The starting design was a nanobody modelled against an ester cyclase.

Target sequence: MQFKIEEIEKGLKKYSDEKASVENHLEIFDTLAFQVFSNQEWVRLHESHSDSIKVNWPDGHQSFGINTYNENLKALFVYAPDTKIISHPMKFGSGEFTCVMGIVTGTFSKPMPIAGGKFIQPTGKKYSIPMCTVGHWKNGVIAEEWLYWDNAAFMKQIGLTP

Starting nanobody: QVQLQESGGGLVQAGGSLRLSCAASGTSDSVNNYGWYRQAPGKERELVAGIIGGFLMIYADSVKSRFTISRDNAKNTVYLQMNSLKPEDTAVYYCAASRGIDDEADYWGQGTQVTVSS

A model of the two together, with the target as the first chain:
């Protein structure tokens, strides 16, 4: 069996281009996590996310649009204003997809609003939870995102459950 | 403006189950917080269960493990699954909603009666 050199070179270039694309997507997502989200620079959210972003949340519900996504992100900072993503210990990608394991930390230091005008008073307890983000990238931004974390662990750490 | 409509209440024997529904209309895209409340005759309205920030579920101690709050975004509806009902669960049940990001107005439903007979 003979292979043409042109076919081998084409395969190597495709692999190299895909690797470079994934590395670029991972770098954009690092900036989103460490600067945009962690410093609440919400005007920059469009740098990583499509205006029509589809978000799949950990409980399986979906939201649509960058404004809704932004409001959902802001809600955490109401009761944990020092929330930050402090590291990405694991990240990789293939094709148009990335998978990033991040560590999110913060403190339940402000009243947590409940619909109907009630509040859960802050416990002052800190949290540190892993969060997995899968991104489907199109045109240099995430068009669809899947978020996973352990809500039971989060609630326990901030003192809402034993 | 968000409008809420509860349904699914009724009369049930102790030990039975009911599923309450809260259909939201108007603009649900930005609503992150939901709550189920109940008010028995002569008592103050009390929180039963809530969804905070779109995904964090909380429960009153009196209903833990028996009640489950959930949502279906395709139907724009929040549910309260009530199992192992007791006569003391008898109340008018209300749905509440808010955006959860600021000191915004809360939205309330009209309520649905749940009566648990012994």
């Amino acid at each position: 069996m003979q292979f043409k050199i042109e076919e081998i070179e084409k395969g190597l270039k495709k692999y190299s281009d895909e690797k470079a694309s994934v590395e670029n997507h991972l770098e954009i997502f690092d900036t989103l996590a460490f600067q945009v989200f962690s410093n609440q620079e919400w005007v920059r959210l469009h740098e990583s996310h499509s205006d029509s972003i589809k978000v799949n949340w950990p409980d399986g519900h979906q939201s649509f649009g960058i404004n809704t996504y932004n409001e959902n992100l802001k809600a955490l900072f109401v009761y944990a204003p020092d929330t930050k993503i402090i590291s990405h210990p694991m990240k990789f990608g293939s094709g148009e997809f990335t998978c990033v394991m991040g560590i999110v930390t913060g403190t339940f230091s402000k009243p947590m609003p409940i619909a109907g005008g009630k509040f859960i008073q802050p416990t002052g307890k800190k949290y540190s939870i892993p969060m997995c983000t899968v991104g489907h990238w199109k045109n240099g931004v995430i068009a669809e995102e899947w978020l996973y974390w352990d809500n039971a662990a989060f609630m326990k750490q901030i003192g809402l459950t034993p | 403006q968000v409008q809420l409509q509860e349904s699914g209440g009724g009369l049930v024997q102790a030990g039975g189950s009911l599923r309450l529904s809260c259909a939201a209309s108007g603009t649900s895209d930005s609503v992150n917080n939901y709550g189920w409340y109940r008010q028995a005759p002569g008592k103050e309205r009390e929180l039963v269960a809530g969804i905070i920030g779109g995904f964090l579920m909380i429960y009153a101690d009196s209903v833990k493990s028996r009640f489950t709050i959930s949502r279906d975004n395709a139907k724009n509806t929040v549910y309260l699954q009530m199992n192992s009902l007791k006569p003391e669960d008898t109340a008018v049940y209300y749905c509440a909603a808010s955006r959860g990001i600021d000191d915004e107005a809360d939205y309330w439903g009209q309520g649905t009666q749940v009566t648990v007979s012994s």

Residues are numbered sequentially along each chain, not by an antibody scheme. All structures and effects on binding were computational judgments from a predicted interface, not measurements.

The nanobody's CDR2 loop rested on a largely hydrophobic surface, with Phe55 against target Trp57 and Trp149, and Leu56 against target Met112, Phe154 and Met155. CDR1 and CDR3 reached a target helix, where binder Asn32 hydrogen-bonded to Asn72 and binder Arg99 formed a salt bridge with Glu71. Binder Asn33, Tyr37, Ala96 and Trp108 gathered around the target's Ala115 and Gly116. Each round edited the current lead, initially this design, and was compared with it.

## Round 1: Positions 32 and 55

With serine in place of Asn32 in CDR1 and glutamine in place of Phe55 in CDR2, the modelled interface deteriorated sharply. No reliable binding pose emerged. Asn32 had hydrogen-bonded to target Asn72, and Phe55 had lain against the target's tryptophans. Serine has less reach and glutamine is polar, so either edit could have been responsible.

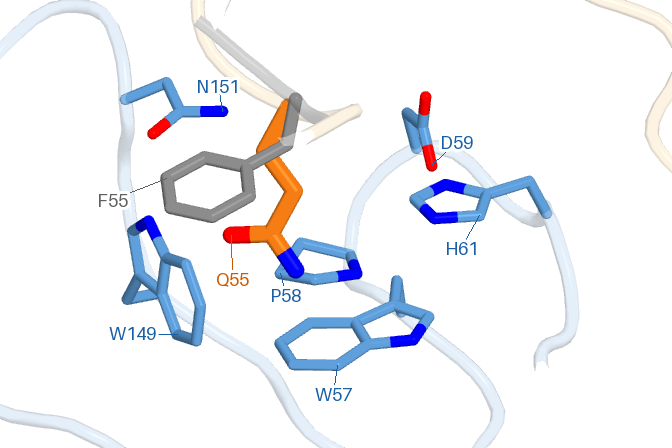
Glutamine in place of Phe55, overlaid on the earlier pose near target Trp57 and Trp149, with the old side chain gray, the new one orange and target residues blue. Dashes in these pictures mark polar contacts in a single prediction; some don't hold up in repeat predictions, and the text doesn't count them.

## Round 2: Position 56

Tyrosine in place of Leu56 in CDR2 underperformed in silico. Leucine had nestled among target Met112, Phe154 and Met155, whereas tyrosine kept only Met155. A rigid, hydroxyl-tipped ring probably fitted this greasy patch less well.

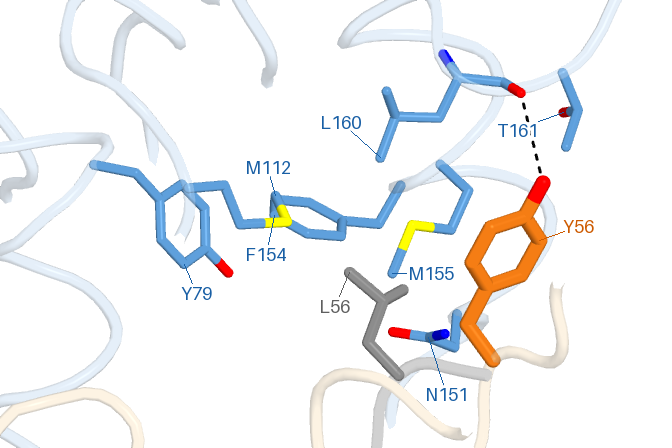
Tyrosine in place of Leu56, with target Met112, Phe154 and Met155.

## Round 3: Position 35

Lysine in place of Gly35 in CDR1 ranked far lower. The glycine had just grazed target Ala115, and the variant could not be placed with confidence. There was probably no room for a long, charged side chain where the target approached so closely.

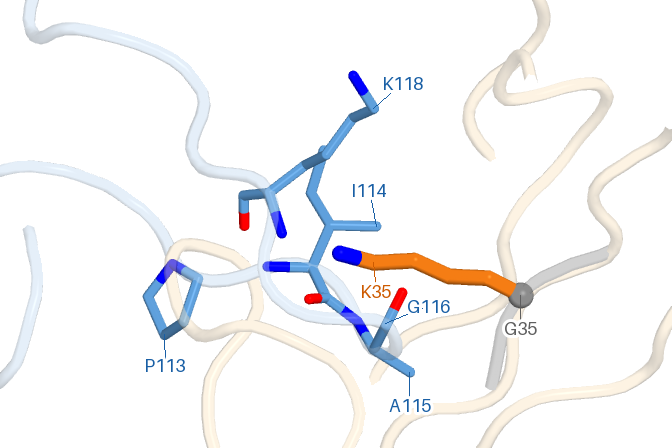
Lysine in place of Gly35, overlaid on the earlier pose near target Ile114, Ala115 and Gly116.

## Round 4: Position 30

Isoleucine in place of Ser30 in CDR1 raised predicted affinity, and the variant became the current lead. Serine had only brushed target Glu71, while isoleucine settled against Thr68 on the same helix. The larger, nonpolar side chain plausibly covered surface that serine had left open.

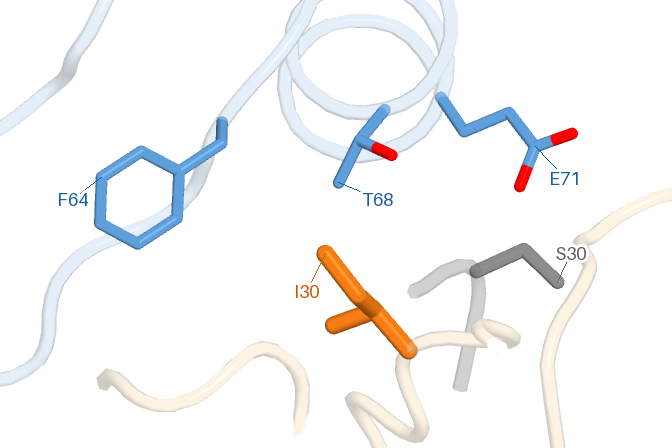
Isoleucine in place of Ser30, with target Phe64, Thr68 and Glu71.

## Round 5: Position 52

Valine in place of Ile52 in CDR2 ranked lower than the current lead. Both side chains leaned on target Met112. Valine is one carbon smaller, but the contacts did not explain the decline.

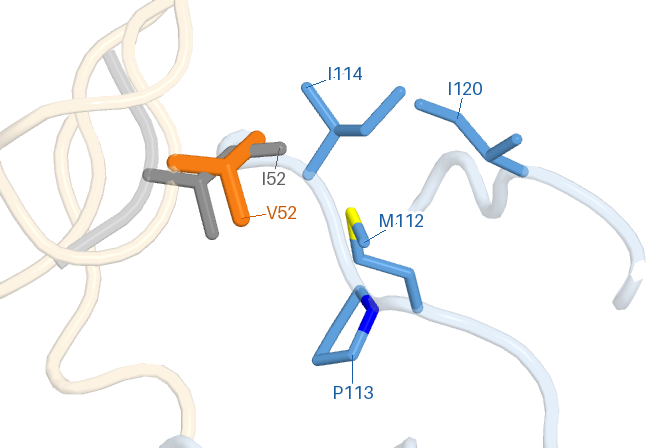
Valine in place of Ile52, with target Met112, Ile114 and Ile120.

## Round 6: Positions 57 and 101

Predicted affinity fell steeply with glutamate in place of Met57 in CDR2 and leucine in place of Ile101 in CDR3. No trustworthy pose remained. Met57 had skimmed target Asp59 and Met155, and Ile101 had rested on target Glu71, Lys74 and Ala75. Repulsion between the glutamate and Asp59 was a plausible cause, though neither edit was tested alone.

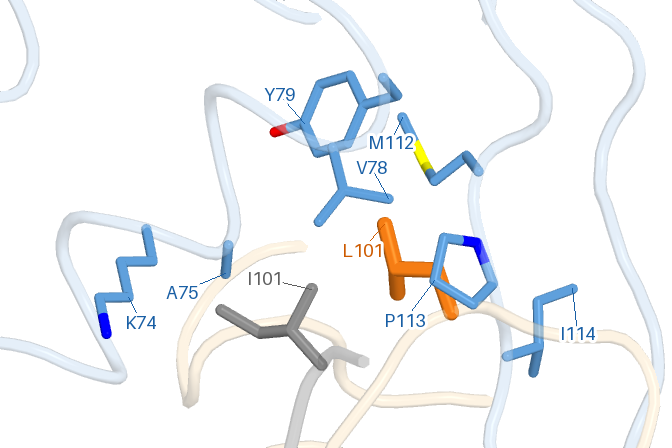
Leucine in place of Ile101, overlaid on the earlier pose near target Lys74, Ala75 and Val78.

## Round 7: Position 104

With tyrosine in place of Glu104 in CDR3, the modelled interface deteriorated. Neither residue made lasting contact with the target. Elsewhere, the backbone hydrogen bond between binder Phe55 and target Asn151 disappeared, suggesting an indirect effect on how the nanobody sat.

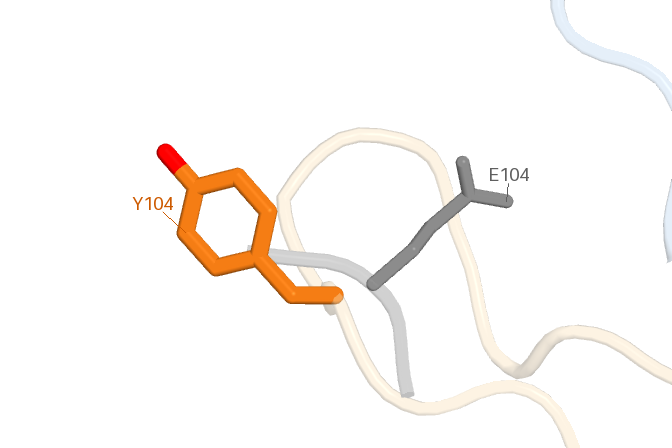
Tyrosine in place of Glu104, with the old binder overlaid on the new pose and no target residue near enough to draw.

## Round 8: Positions 52 and 106

Valine in place of Ile52, together with alanine in place of Asp106 in CDR3, outperformed the current lead in silico. Both edits were carried forward. Valine still touched target Met112. Alanine stayed against target Gly116 but gave up the aspartate's hydrogen bonds to the backbone of Gly116 and Gly117. Target Ile114 also changed partners, leaving binder Leu47 and Ile58 for Asn33.

Because valine alone had ranked lower on the same lead, the gain pointed to Ala106, at least in this pairing. Partly burying the aspartate's charge may have cost more than its hydrogen bonds returned.

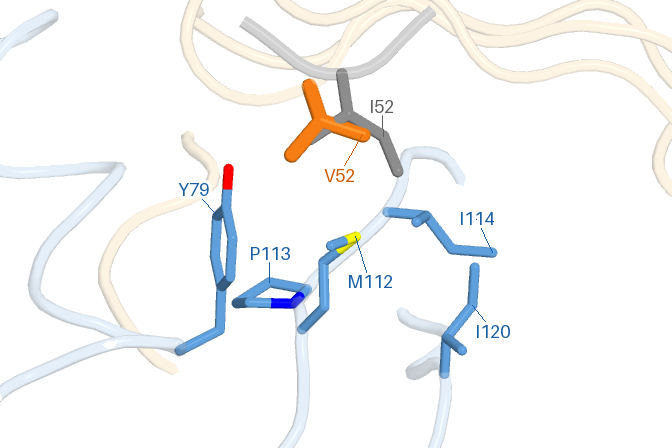
Valine in place of Ile52, with target Tyr79, Met112 and Ile114.

## Round 9: Positions 54 and 96

Tyrosine in place of Gly54 in CDR2 and tyrosine in place of Ala96 in CDR3 were expected to reduce affinity greatly. The variant found no dependable pose. Gly54 had hydrogen-bonded through its backbone to target His61, and Ala96 had sat against target Ala115. A bulky ring could have crowded either close approach.

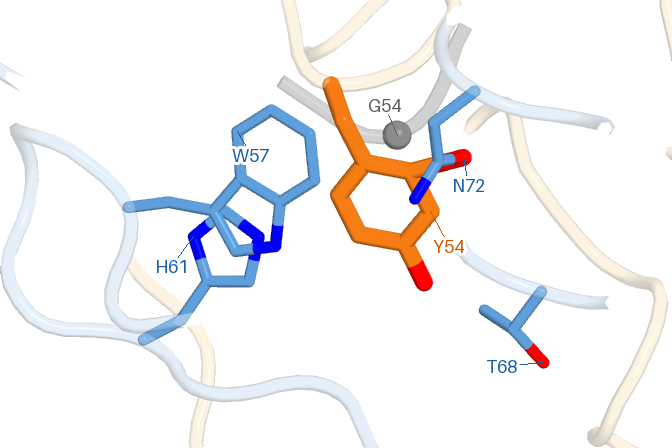
Tyrosine in place of Gly54, with target Trp57, His61, Thr68 and Asn72.

## Round 10: Positions 30 and 98

The variant with alanine in place of Ile30 and phenylalanine in place of Ser98 in CDR3 underperformed badly in silico. Its position on the target was uncertain. Ile30 had by then been resting on target Glu71, and Ser98 had lain lightly along target Ile114 to Gly117. Lost packing, a crowded ring or both may have been to blame.

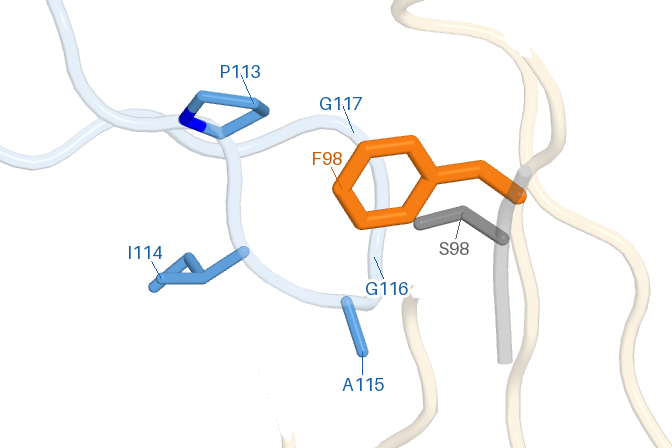
Phenylalanine in place of Ser98, with target Pro113 through Gly117.

## Round 11: Positions 57 and 58

Isoleucine in place of Met57 and leucine in place of Ile58, both in CDR2, left predicted affinity about level and were not kept. Position 57 loosened against target Asp59, while position 58 stayed on target Met155. Target Glu71 gained packing from binder Asn32 and lost it from Ile101. These conservative edits seemed merely to redistribute contacts.

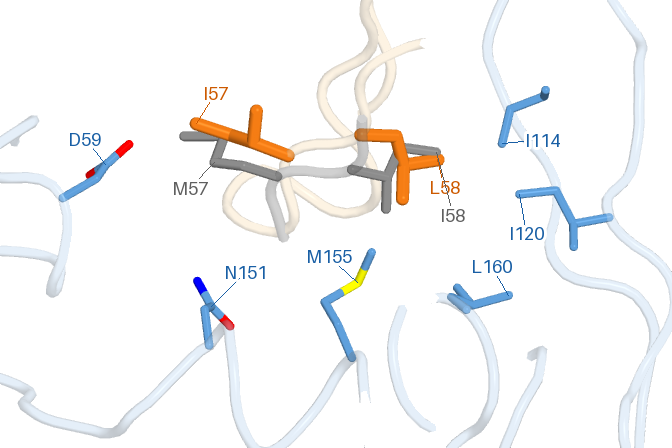
Isoleucine in place of Met57 and leucine in place of Ile58, with target Asp59, Ile114 and Met155.

## Round 12: Positions 34 and 98

The modelled interface improved with leucine in place of Tyr34 in CDR1 and glycine in place of Ser98, and both entered the current lead. Leucine, like tyrosine, only grazed target Ala115. Glycine brushed that residue alone, where serine had skimmed Ile114 to Gly117. No new contact at either position explained the gain, though smaller residues may have eased the fit.

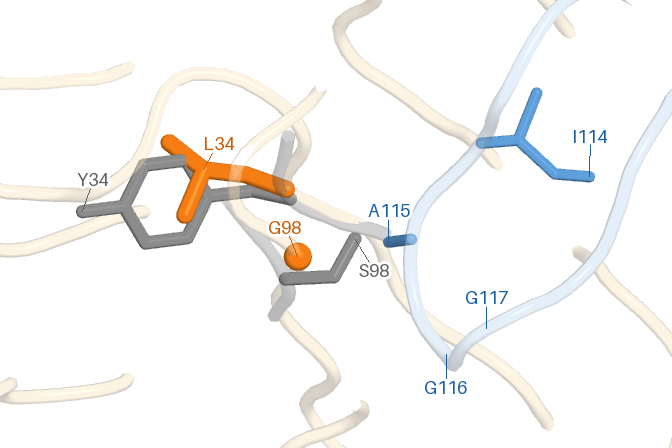
Leucine in place of Tyr34 and glycine in place of Ser98, with target Ile114 through Gly117.

## Round 13: Positions 34 and 56

Phenylalanine in place of Leu34 with threonine in place of Leu56 lowered predicted affinity. Phenylalanine made only glancing contact with target Ile114 and Ala115. Threonine hydrogen-bonded to target Tyr79 and touched Met112 and Met155, but lacked leucine's contact with Phe154.

Framework residues Tyr37 and Leu47 gained packing, yet CDR2 lost backbone hydrogen bonds to target Asn72 and His61, and binder Phe55 left target Trp57. The new contacts apparently did not make up for a loosened CDR2, though neither edit could be singled out.

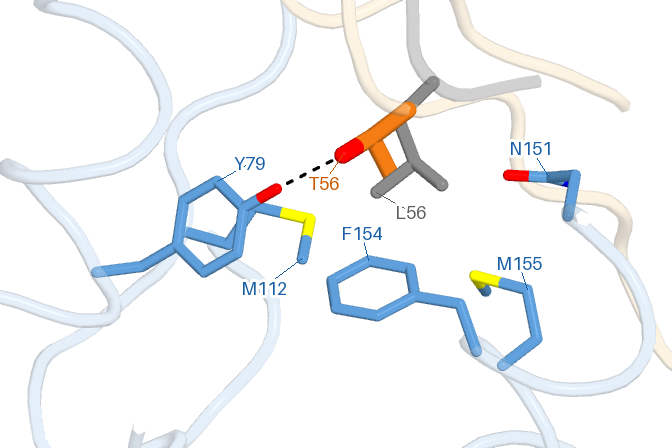
Threonine in place of Leu56, with target Tyr79, Met112, Phe154 and Met155.

## Round 14: Positions 57 and 101

Isoleucine in place of Met57 and serine in place of Ile101 ranked about even with the current lead, which was retained. Position 57 lost its packing on target Asp59 and its backbone hydrogen bond to Asn151. Position 101 left target Lys74 and merely brushed Val78 and Pro113. New contacts from binder Asn32 to target Glu71, and from Val52 to target Ile114, may have compensated.

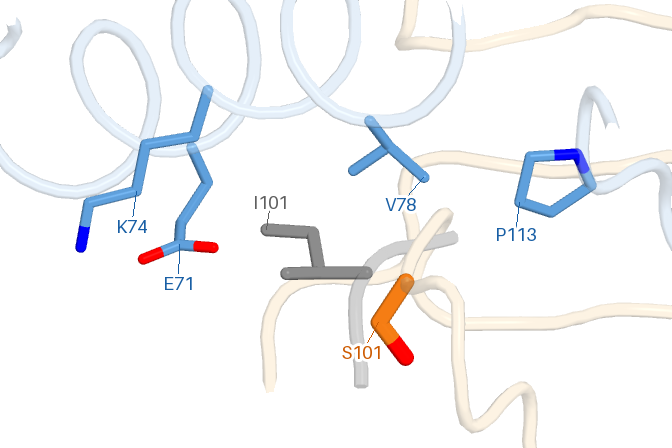
Serine in place of Ile101, with target Glu71, Lys74, Val78 and Pro113.

## Round 15: Positions 101 and 104

Predicted affinity hardly moved with tyrosine in place of Ile101 and methionine in place of Glu104, so neither was adopted. Tyrosine kept target Lys74, added Glu71 and Val78, and hydrogen-bonded to Glu71. Methionine lost the glutamate's faint contacts with target Pro113, Gly117 and Phe119. Richer contacts along the helix did not translate into a higher rank.

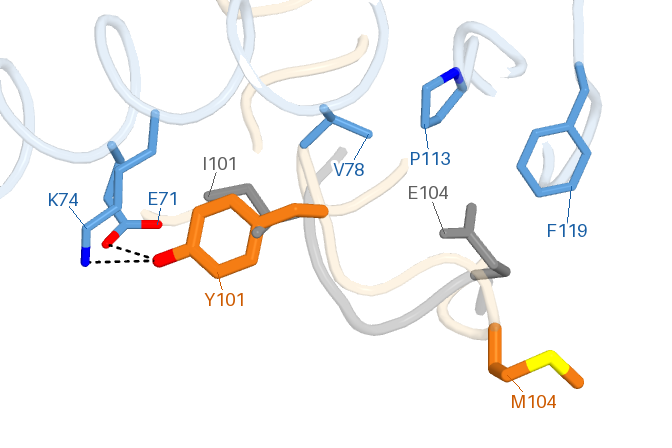
Tyrosine in place of Ile101 and methionine in place of Glu104, with target Glu71, Lys74, Val78 and Phe119.

## Round 16: Positions 55 and 104

Methionine in place of Phe55 and glycine in place of Glu104 performed much like the current lead in silico, and were set aside. Methionine met the same target residues as phenylalanine, Trp57, Asn72 and Trp149, while glycine made no stable contact. Hydrophobic bulk, aromatic or not, appeared sufficient at position 55.

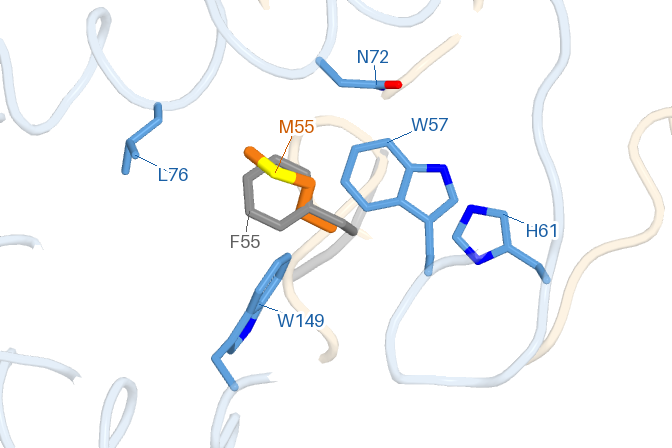
Methionine in place of Phe55, with target Trp57, Asn72 and Trp149.

## Round 17: Positions 57 and 103

Isoleucine in place of Met57 and leucine in place of Asp103 in CDR3 were expected to enhance affinity, and both were kept. Isoleucine preserved the contacts with target Asp59 and Asn151. Aspartate had no steady partner, whereas leucine lay against target Pro113 and Phe119.

Elsewhere, binder Ile30 reached target Asn67, Asn32 bonded to the backbone of target Glu71, and Val52 met target Ile114, while Gly53 lost its hydrogen bond to target Asn72. Since Ile57 had appeared in two unchanged outcomes, leucine's new hydrophobic contact was the likelier cause, although it was never isolated.

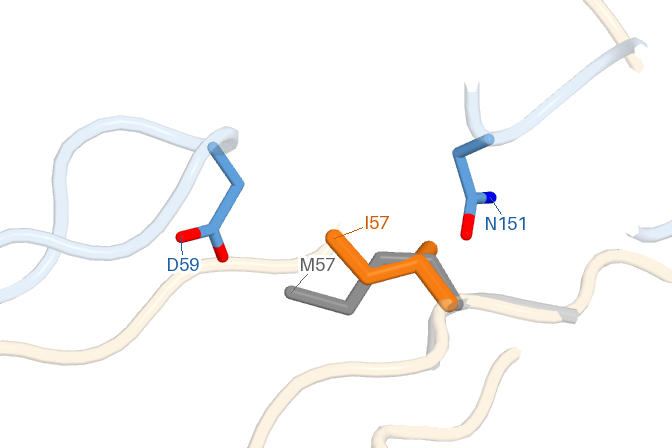
Isoleucine in place of Met57, with target Asp59 and Asn151.

## The resulting design

This last lead was the best overall, ranking far higher than the start with a confidently predicted interface. It carried Ile30, Leu34, Val52, Ile57, Gly98, Leu103 and Ala106.

Final nanobody: QVQLQESGGGLVQAGGSLRLSCAASGTSDIVNNLGWYRQAPGKERELVAGIVGGFLIIYADSVKSRFTISRDNAKNTVYLQMNSLKPEDTAVYYCAAGRGIDLEAAYWGQGTQVTVSS

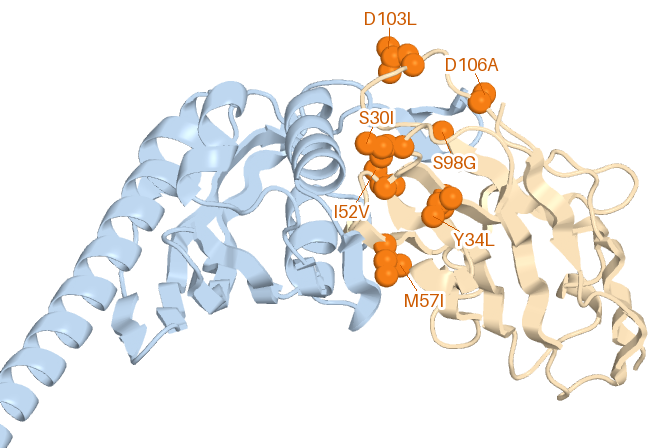
The whole final complex, with the target pale blue, the binder pale orange and side chains that differ from the start as orange spheres.

The predictions favored a hydrophobic core in CDR2: phenylalanine or methionine at binder position 55 against the target's tryptophans, and leucine at 56 against target Met112, Phe154 and Met155. At the edges, they favored designs with Ile30 on the target helix and Leu103 on target Pro113 and Phe119. The final design also kept polar anchors, from binder Asn32 to target Asn72, Arg99 to target Glu71, and Asn33 and Tyr37 to the target backbone.

Around target Ala115 and Gly116, the predictions favored small, uncharged residues at binder positions 35, 96, 98 and 106. They argued against lysine at 35 and tyrosine at 56 or 104. On the weaker evidence of paired edits, they also discouraged rings at 54, 96 or 98, polar residues at 55 or 56, and an acidic residue at 57 beside target Asp59.